The site on this Alba-like DNA/RNA-binding protein from Aphidomorpha posed a mixed chemical problem. A helix and a neighbouring strand offered hydrophobic side chains interspersed with charged and polar ones, so a binder had to cover the greasy surface without leaving polar groups unpartnered. All structures and binding effects described here were computed, and experiments would be needed to confirm them.

The target sequence was: MSSLAASSETALVKEVFVSLKTPLKCHISRAVKHLELDNSILILNGLGKAIKNTIEIALQLQEKFQDTIIFDIQTSTAEIKDILEPLNEDDDYEGRTRSLSSIHIKISK

The starting nanobody, numbered sequentially along its chain, was: DVQLQASGGGSVQAGGSLRLSCVASQNISTNSFMGWYRQVPGSQRERVALILAGVALYAGSVEGRFTISRDNAKNSIYLQMNNLKPEDSAVYYCRAGGRRNYWGQGTQVTVSS

This is the structural model for those sequences.
Amino acid sequence: MSSLAASSETALVKEVFVSLKTPLKCHISRAVKHLELDNSILILNGLGKAIKNTIEIALQLQEKFQDTIIFDIQTSTAEIKDILEPLNEDDDYEGRTRSLSSIHIKISK
Amino acid sequence: DVQLQASGGGSVQAGGSLRLSCVASQNISTNSFMGWYRQVPGSQRERVALILAGVALYAGSVEGRFTISRDNAKNSIYLQMNNLKPEDSAVYYCRAGGRRNYWGQGTQVTVSS
């Protein structure tokens, strides 16, 4: 028991940046394997279009692990104002606004 | 201690529409998700729609027909259900969650042929 107590103070942290190129099932399978380890922490990051898949991964993990895992969710949205330089110097510049969102889901036991 | 109150269920003919509402008794953080689940007796509760930070997710069976929305000023979410089918008949539960999970008591939706 003493060796387990000593190792329990060192969390096994895995940080994942969710990719649209990686099948959802692959993200979930890797996440399940990590969360089956004792004293494990999983951090899922989703940017822009990947946010939906990031949320879906977390929800499927919650369905599998139920109340043995806890979510700590942080979101941010940055507004990016793009200034389009005119092709001719005597034209006015054009401003465009777009949003860039991110999600950060910390999953712990 | 958060309580969720779901309403707006009822009976409708196939092809009809209903709008469900869910009001939270306290302010729910925008970093918490809210959503709708449904359950038919003898089956497990299934996720229908969920919203977090303006991002909506839908079950494939309802995508294009249902729309979830959230009004933070009213501590409320809504589910607009269009083109209802008999297989949409269920008790609909609202959920708010993240660190803690809160469930409403449910509202019955019955869609007849």

In the starting model, binder F33, L50, L52, V55 and L57 lay against the target helix around I55 and L59, while framework R47 formed salt bridges with target E56 and E63. Binder N31 and CDR3 reached the strand running from target I70 to T75. Each variant was compared with the reference, meaning the best design up to that point.

## G97S in CDR3

With G97S, the modelled interface improved. The glycine had made no persistent contact, whereas serine hydrogen-bonded to target Q62 and rested against F71. Binder R95 also gained a salt bridge with target D67. A small hydroxyl side chain apparently suited this junction of helix and strand, and the variant became the reference.

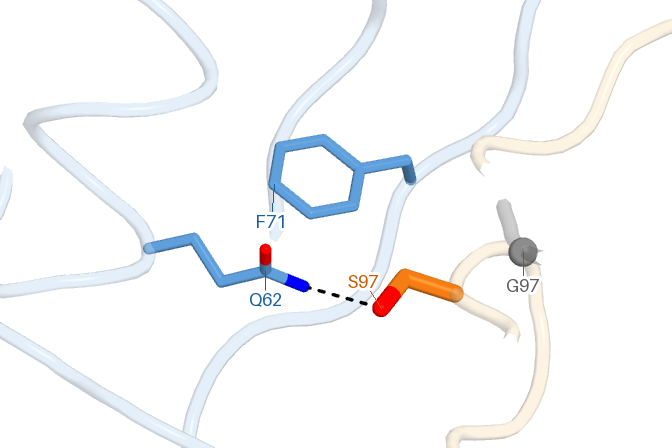
G97S is shown with target Q62 and F71, with the old side chain in gray, the new one in orange and target residues in blue. Only one of the repeated predictions is pictured each time, with dashes for its possible hydrogen bonds; the text follows the consensus of the predictions, so the two can differ.

## L52G and G98R

Combining L52G in CDR2 with G98R in CDR3 gave a large predicted loss. No reliable pose emerged, so the new contacts could not be read. In the reference, binder L52 had covered target I55, I73 and I103, and G98 had made a backbone hydrogen bond with target F71. Either removing the hydrophobic cover or crowding that backbone pairing could have been responsible.

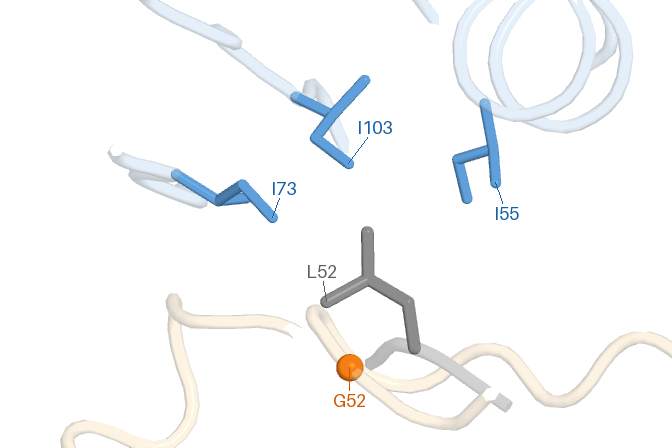
L52G is shown with target I55, I73 and I103.

## S32Y and L52I

S32Y in CDR1 together with L52I in CDR2 made a better predicted binder. Serine had only grazed target I73, and tyrosine found no lasting partner. Isoleucine kept the leucine's contacts with target I55 and I73 but not I103, while neighbouring binder A53 settled against target T75. These contacts did not show which substitution helped, and both were carried forward.

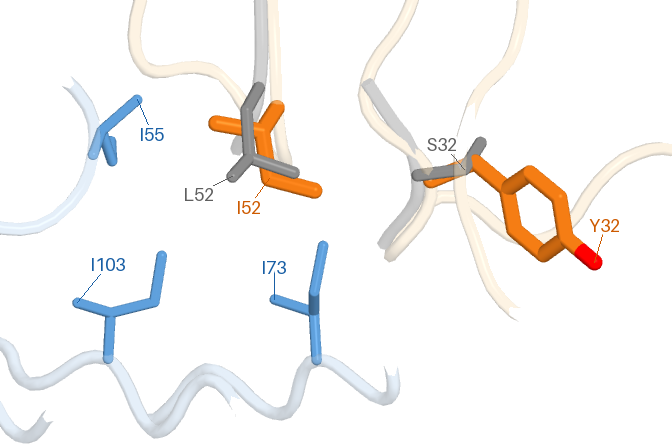
L52I and S32Y are shown with target I55, I73 and I103.

## S97K in CDR3

The modelled interface deteriorated sharply with S97K. Like serine, lysine hydrogen-bonded to target Q62 and touched F71, and it added a hydrogen bond to the I69 backbone. However, binder R95 lost its hold on target Q62 and D67. The long, positive side chain may have crowded or repelled that nearby arginine, so serine stayed.

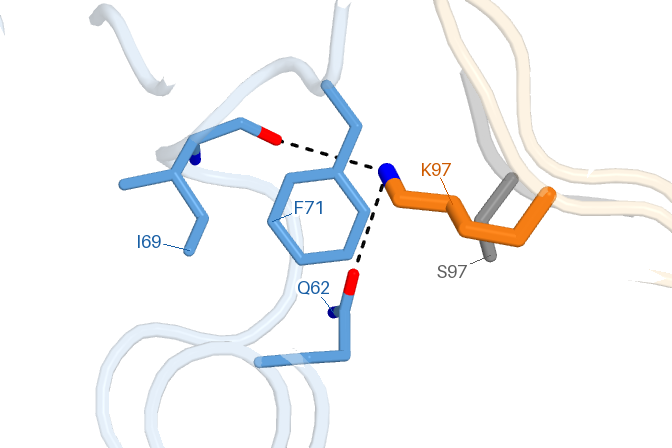
S97K is shown with target Q62, I69 and F71.

## F33I in CDR1

F33I produced a predicted gain. Phenylalanine had spread across target I55, A58, L59, F71 and I73, while isoleucine kept only L59, F71 and I73. Binder R99 gained contact with target D72, and R95 let go of Q62. The more compact side chain perhaps seated the binder better against the strand while still covering the hydrophobic patch. This variant became the reference.

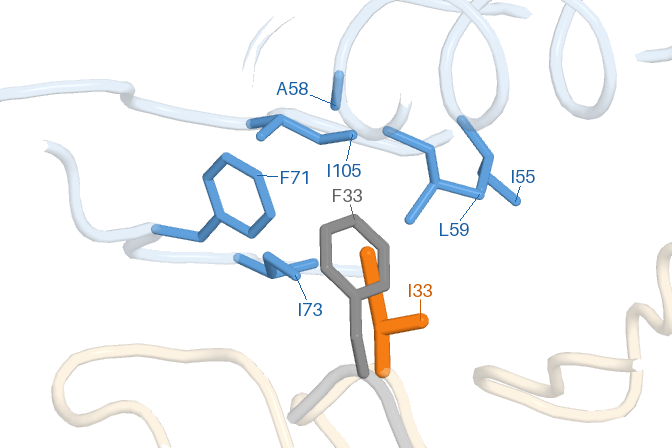
F33I is shown with target I55, A58, L59, F71, I73 and I105.

## I52M in CDR2

I52M left the modelled interface about as good as before. In the current reference, isoleucine touched only target I55, and the longer methionine also reached I73 and I103. Binder N31 and A53, though, lost their contacts with target T75. The changes may have offset each other, and isoleucine was kept.

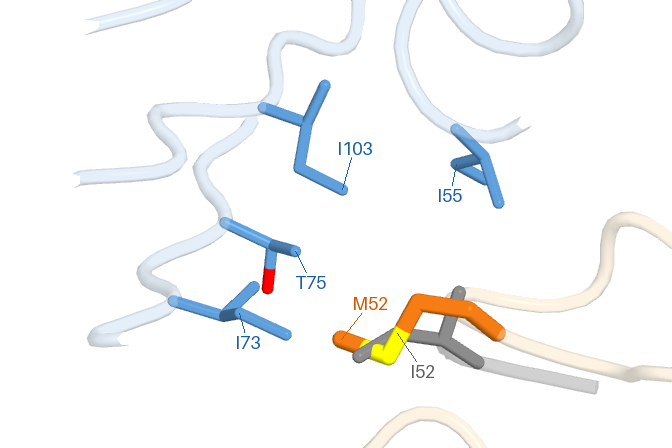
I52M is shown with target I55, I73, T75 and I103.

## V55T in CDR2

V55T brought no clear predicted gain or loss. Binder valine had lain against target I51, K52 and I55, and the similarly shaped threonine retained K52 and I55. This position seemed to tolerate a hydroxyl in place of a methyl, but the reference stood.

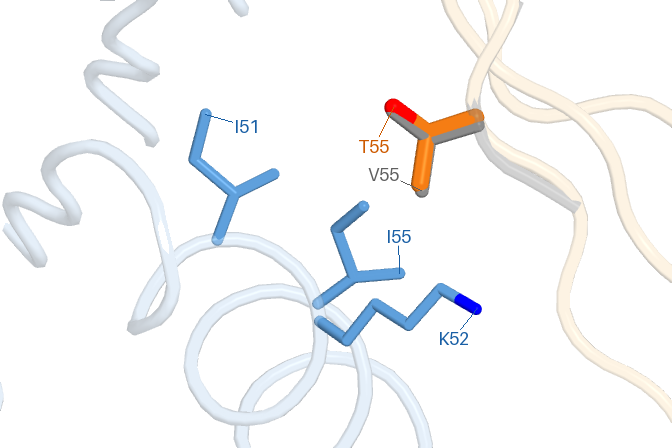
V55T is shown with target I51, K52 and I55.

## I33M and G98R

Pairing I33M in CDR1 with G98R in CDR3 made a much poorer predicted binder. Methionine touched target I73 but gave up the isoleucine's contacts with L59 and F71. Arginine formed a salt bridge with target D72, and its backbone paired with I73 where glycine's had paired with F71. Binder N31 also moved from target I73 towards Q74, suggesting slippage along the strand, and the bridge from binder R47 to target E63 broke. Neither substitution could be blamed alone, and neither was kept.

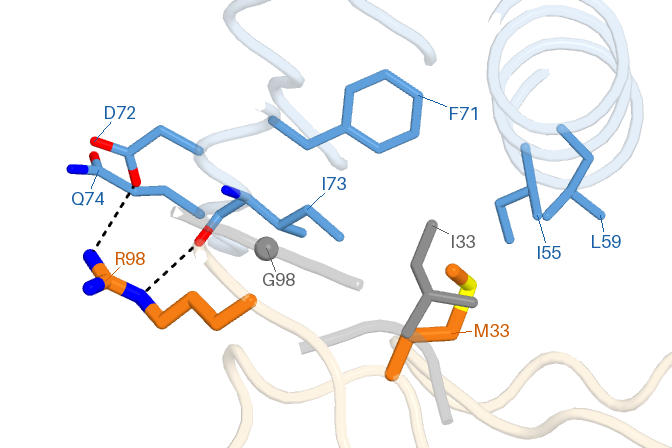
I33M and G98R are shown with target I55, L59, F71, D72, I73 and Q74.

## N101S in CDR3

A large predicted loss followed N101S. Asparagine had hydrogen-bonded to the backbone of target I69, in the loop before the strand, whereas serine merely brushed Q62. Binder I33 also lost target F71, and R47 lost E63. Serine was probably too short to replace an anchor that helped position the wider interface, so asparagine remained.

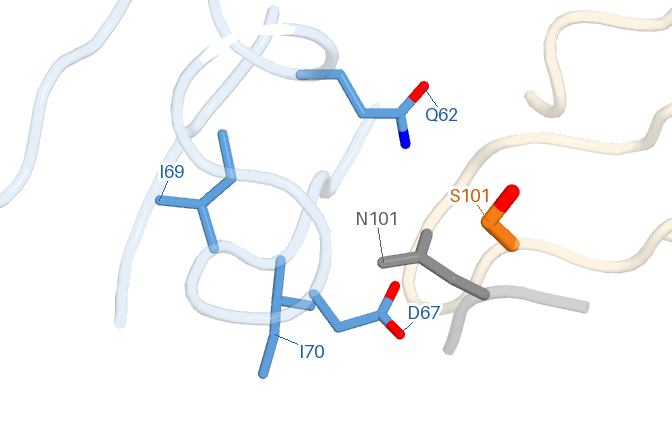
N101S is shown with target Q62, D67, I69 and I70.

## I52L in CDR2

Restoring the starting leucine through I52L gave a comparable predicted binder. Leucine added target I73 and I103 to the isoleucine's contact with I55, without evident benefit, and the reference was unchanged. This hinted that S32Y had mattered in the earlier paired gain, although it was never tested alone and position 33 had since changed.

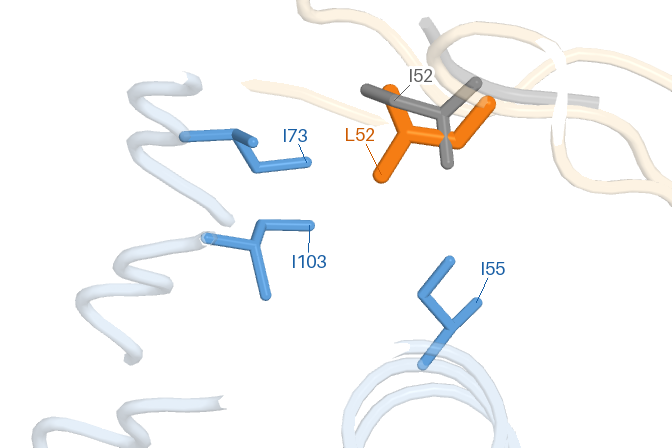
I52L is shown with target I55, I73 and I103.

## S97K and N101S

With S97K and N101S together in CDR3, the modelled interface deteriorated greatly. The pose shifted, and lysine touched target Q62 without the serine's hydrogen bond or its contact with F71. Position 101 lost its bond to target I69, and binder R47 again parted from E63. Each substitution had been costly alone, and neither rescued the other.

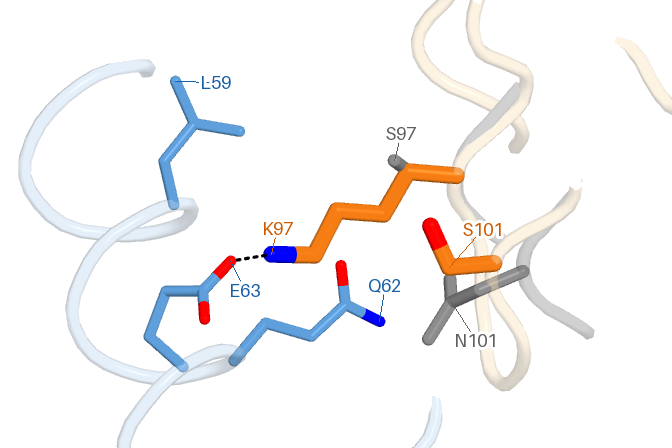
S97K and N101S are shown with target L59, Q62 and E63, with the old binder laid onto the new pose.

## I52W in CDR2

I52W made little difference to predicted binding. Tryptophan extended beyond target I55 to I51, I73, T75 and I103, but binder N31 lost its hydrogen bonds to the I73 backbone and T75. The ring seemingly traded polar contacts for hydrophobic ones, and isoleucine stayed.

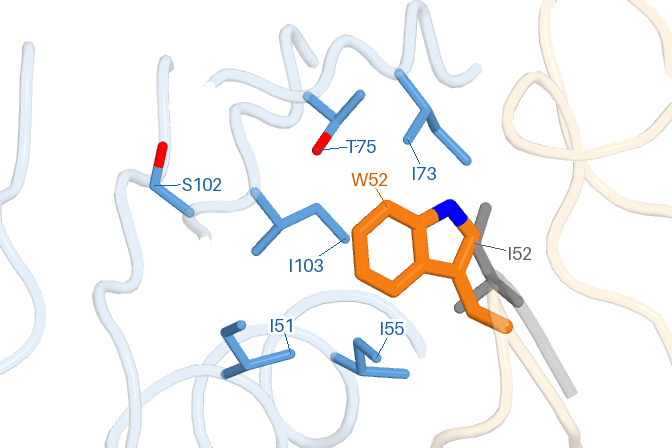
I52W is shown with target I51, I55, I73, T75, S102 and I103.

## S97T in CDR3

The S97T variant was a poorer predicted binder. Threonine still rested on target F71 but lacked the serine's hydrogen bond to Q62, which bonded to binder R95 instead. The extra methyl may have turned the hydroxyl away in a confined space, and serine was retained.

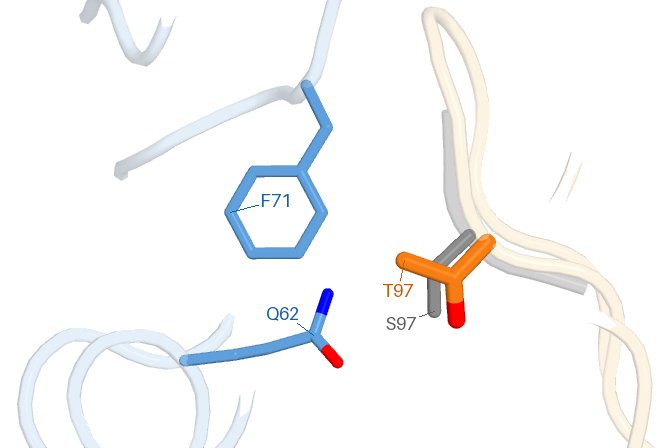
S97T is shown with target Q62 and F71.

## G98I in CDR3

G98I caused a large predicted loss. The model gave no trustworthy placement, so there were no new contacts to compare with the glycine's backbone bond to target F71. A branched side chain may have obstructed the close approach to the strand, or disfavored a loop conformation open to glycine.

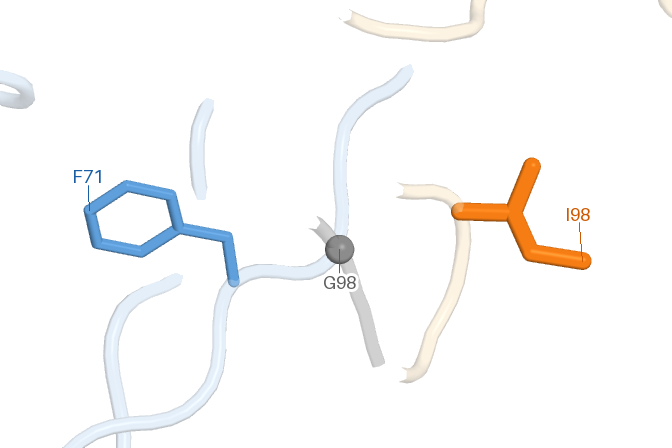
G98I is shown with target F71.

## L57F in CDR2

The modelled interface deteriorated with L57F. Leucine had touched target I55, and phenylalanine added K52 and L59. Although binder Y37 gained a hydrogen bond to target Q62, binder R47, A53 and S97 lost target E63, T75 and F71, respectively. The ring may have nudged the binder out of position, and leucine was kept.

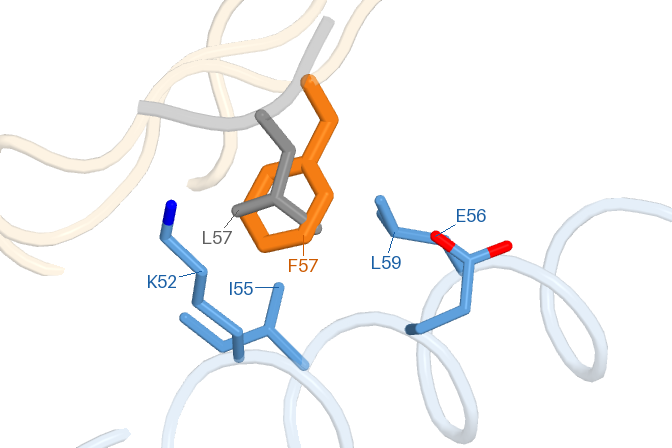
L57F is shown with target K52, I55, E56 and L59.

## G98V in CDR3

G98V yielded a far poorer predicted binder. As with isoleucine, no dependable pose replaced the one in which glycine paired with target F71. Even this smaller branched residue seemed incompatible with the pairing, so glycine remained.

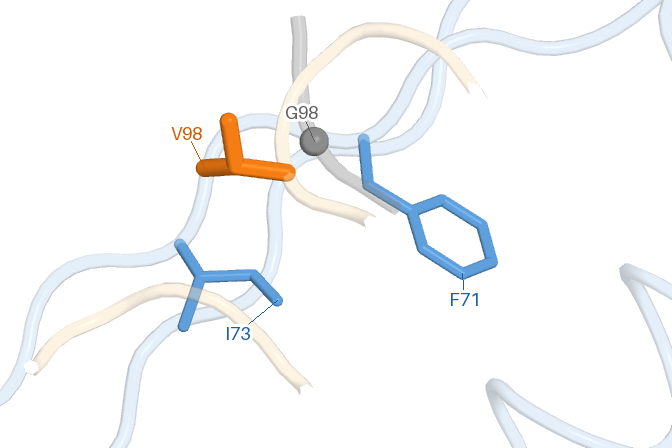
G98V is shown with target F71 and I73.

## What the target asked for

The best design carried S32Y, F33I, L52I and G97S. It was a far better predicted binder than the start, with a confidently modelled interface.

Its sequence was: DVQLQASGGGSVQAGGSLRLSCVASQNISTNYIMGWYRQVPGSQRERVALIIAGVALYAGSVEGRFTISRDNAKNSIYLQMNNLKPEDSAVYYCRASGRRNYWGQGTQVTVSS

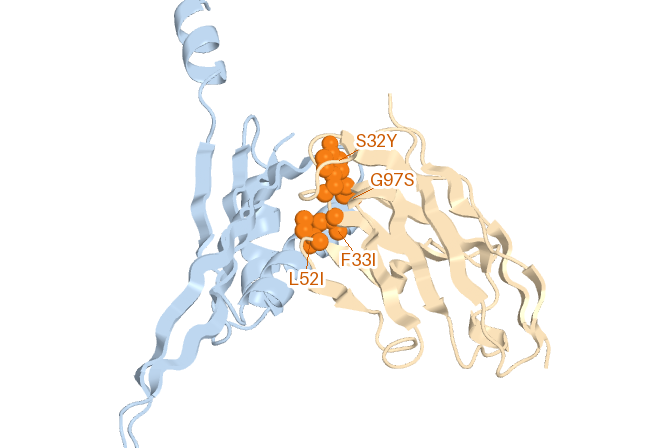
The whole final complex is shown with the target in pale blue, the binder in pale orange and side chains that differ from the start as orange spheres.

The predictions favored a CDR3 lying close along the target strand, with binder G98 and R99 pairing with the F71 backbone. Position 98 did best as glycine, position 97 as a small serine bonding to target Q62, and position 101 as an asparagine reaching the I69 backbone. Binder N31 held the strand farther along, while R47, R95 and R99 met the target's acidic residues.

On the hydrophobic patch, the models preferred a compact isoleucine at binder position 33 and leucine over phenylalanine at 57. Position 52 accepted isoleucine, leucine, methionine or tryptophan, and 55 accepted valine or threonine. The predictions argued against enlarging 97 or 98, shortening 101, or adding bulk for extra contacts at the expense of the polar bonds around the patch.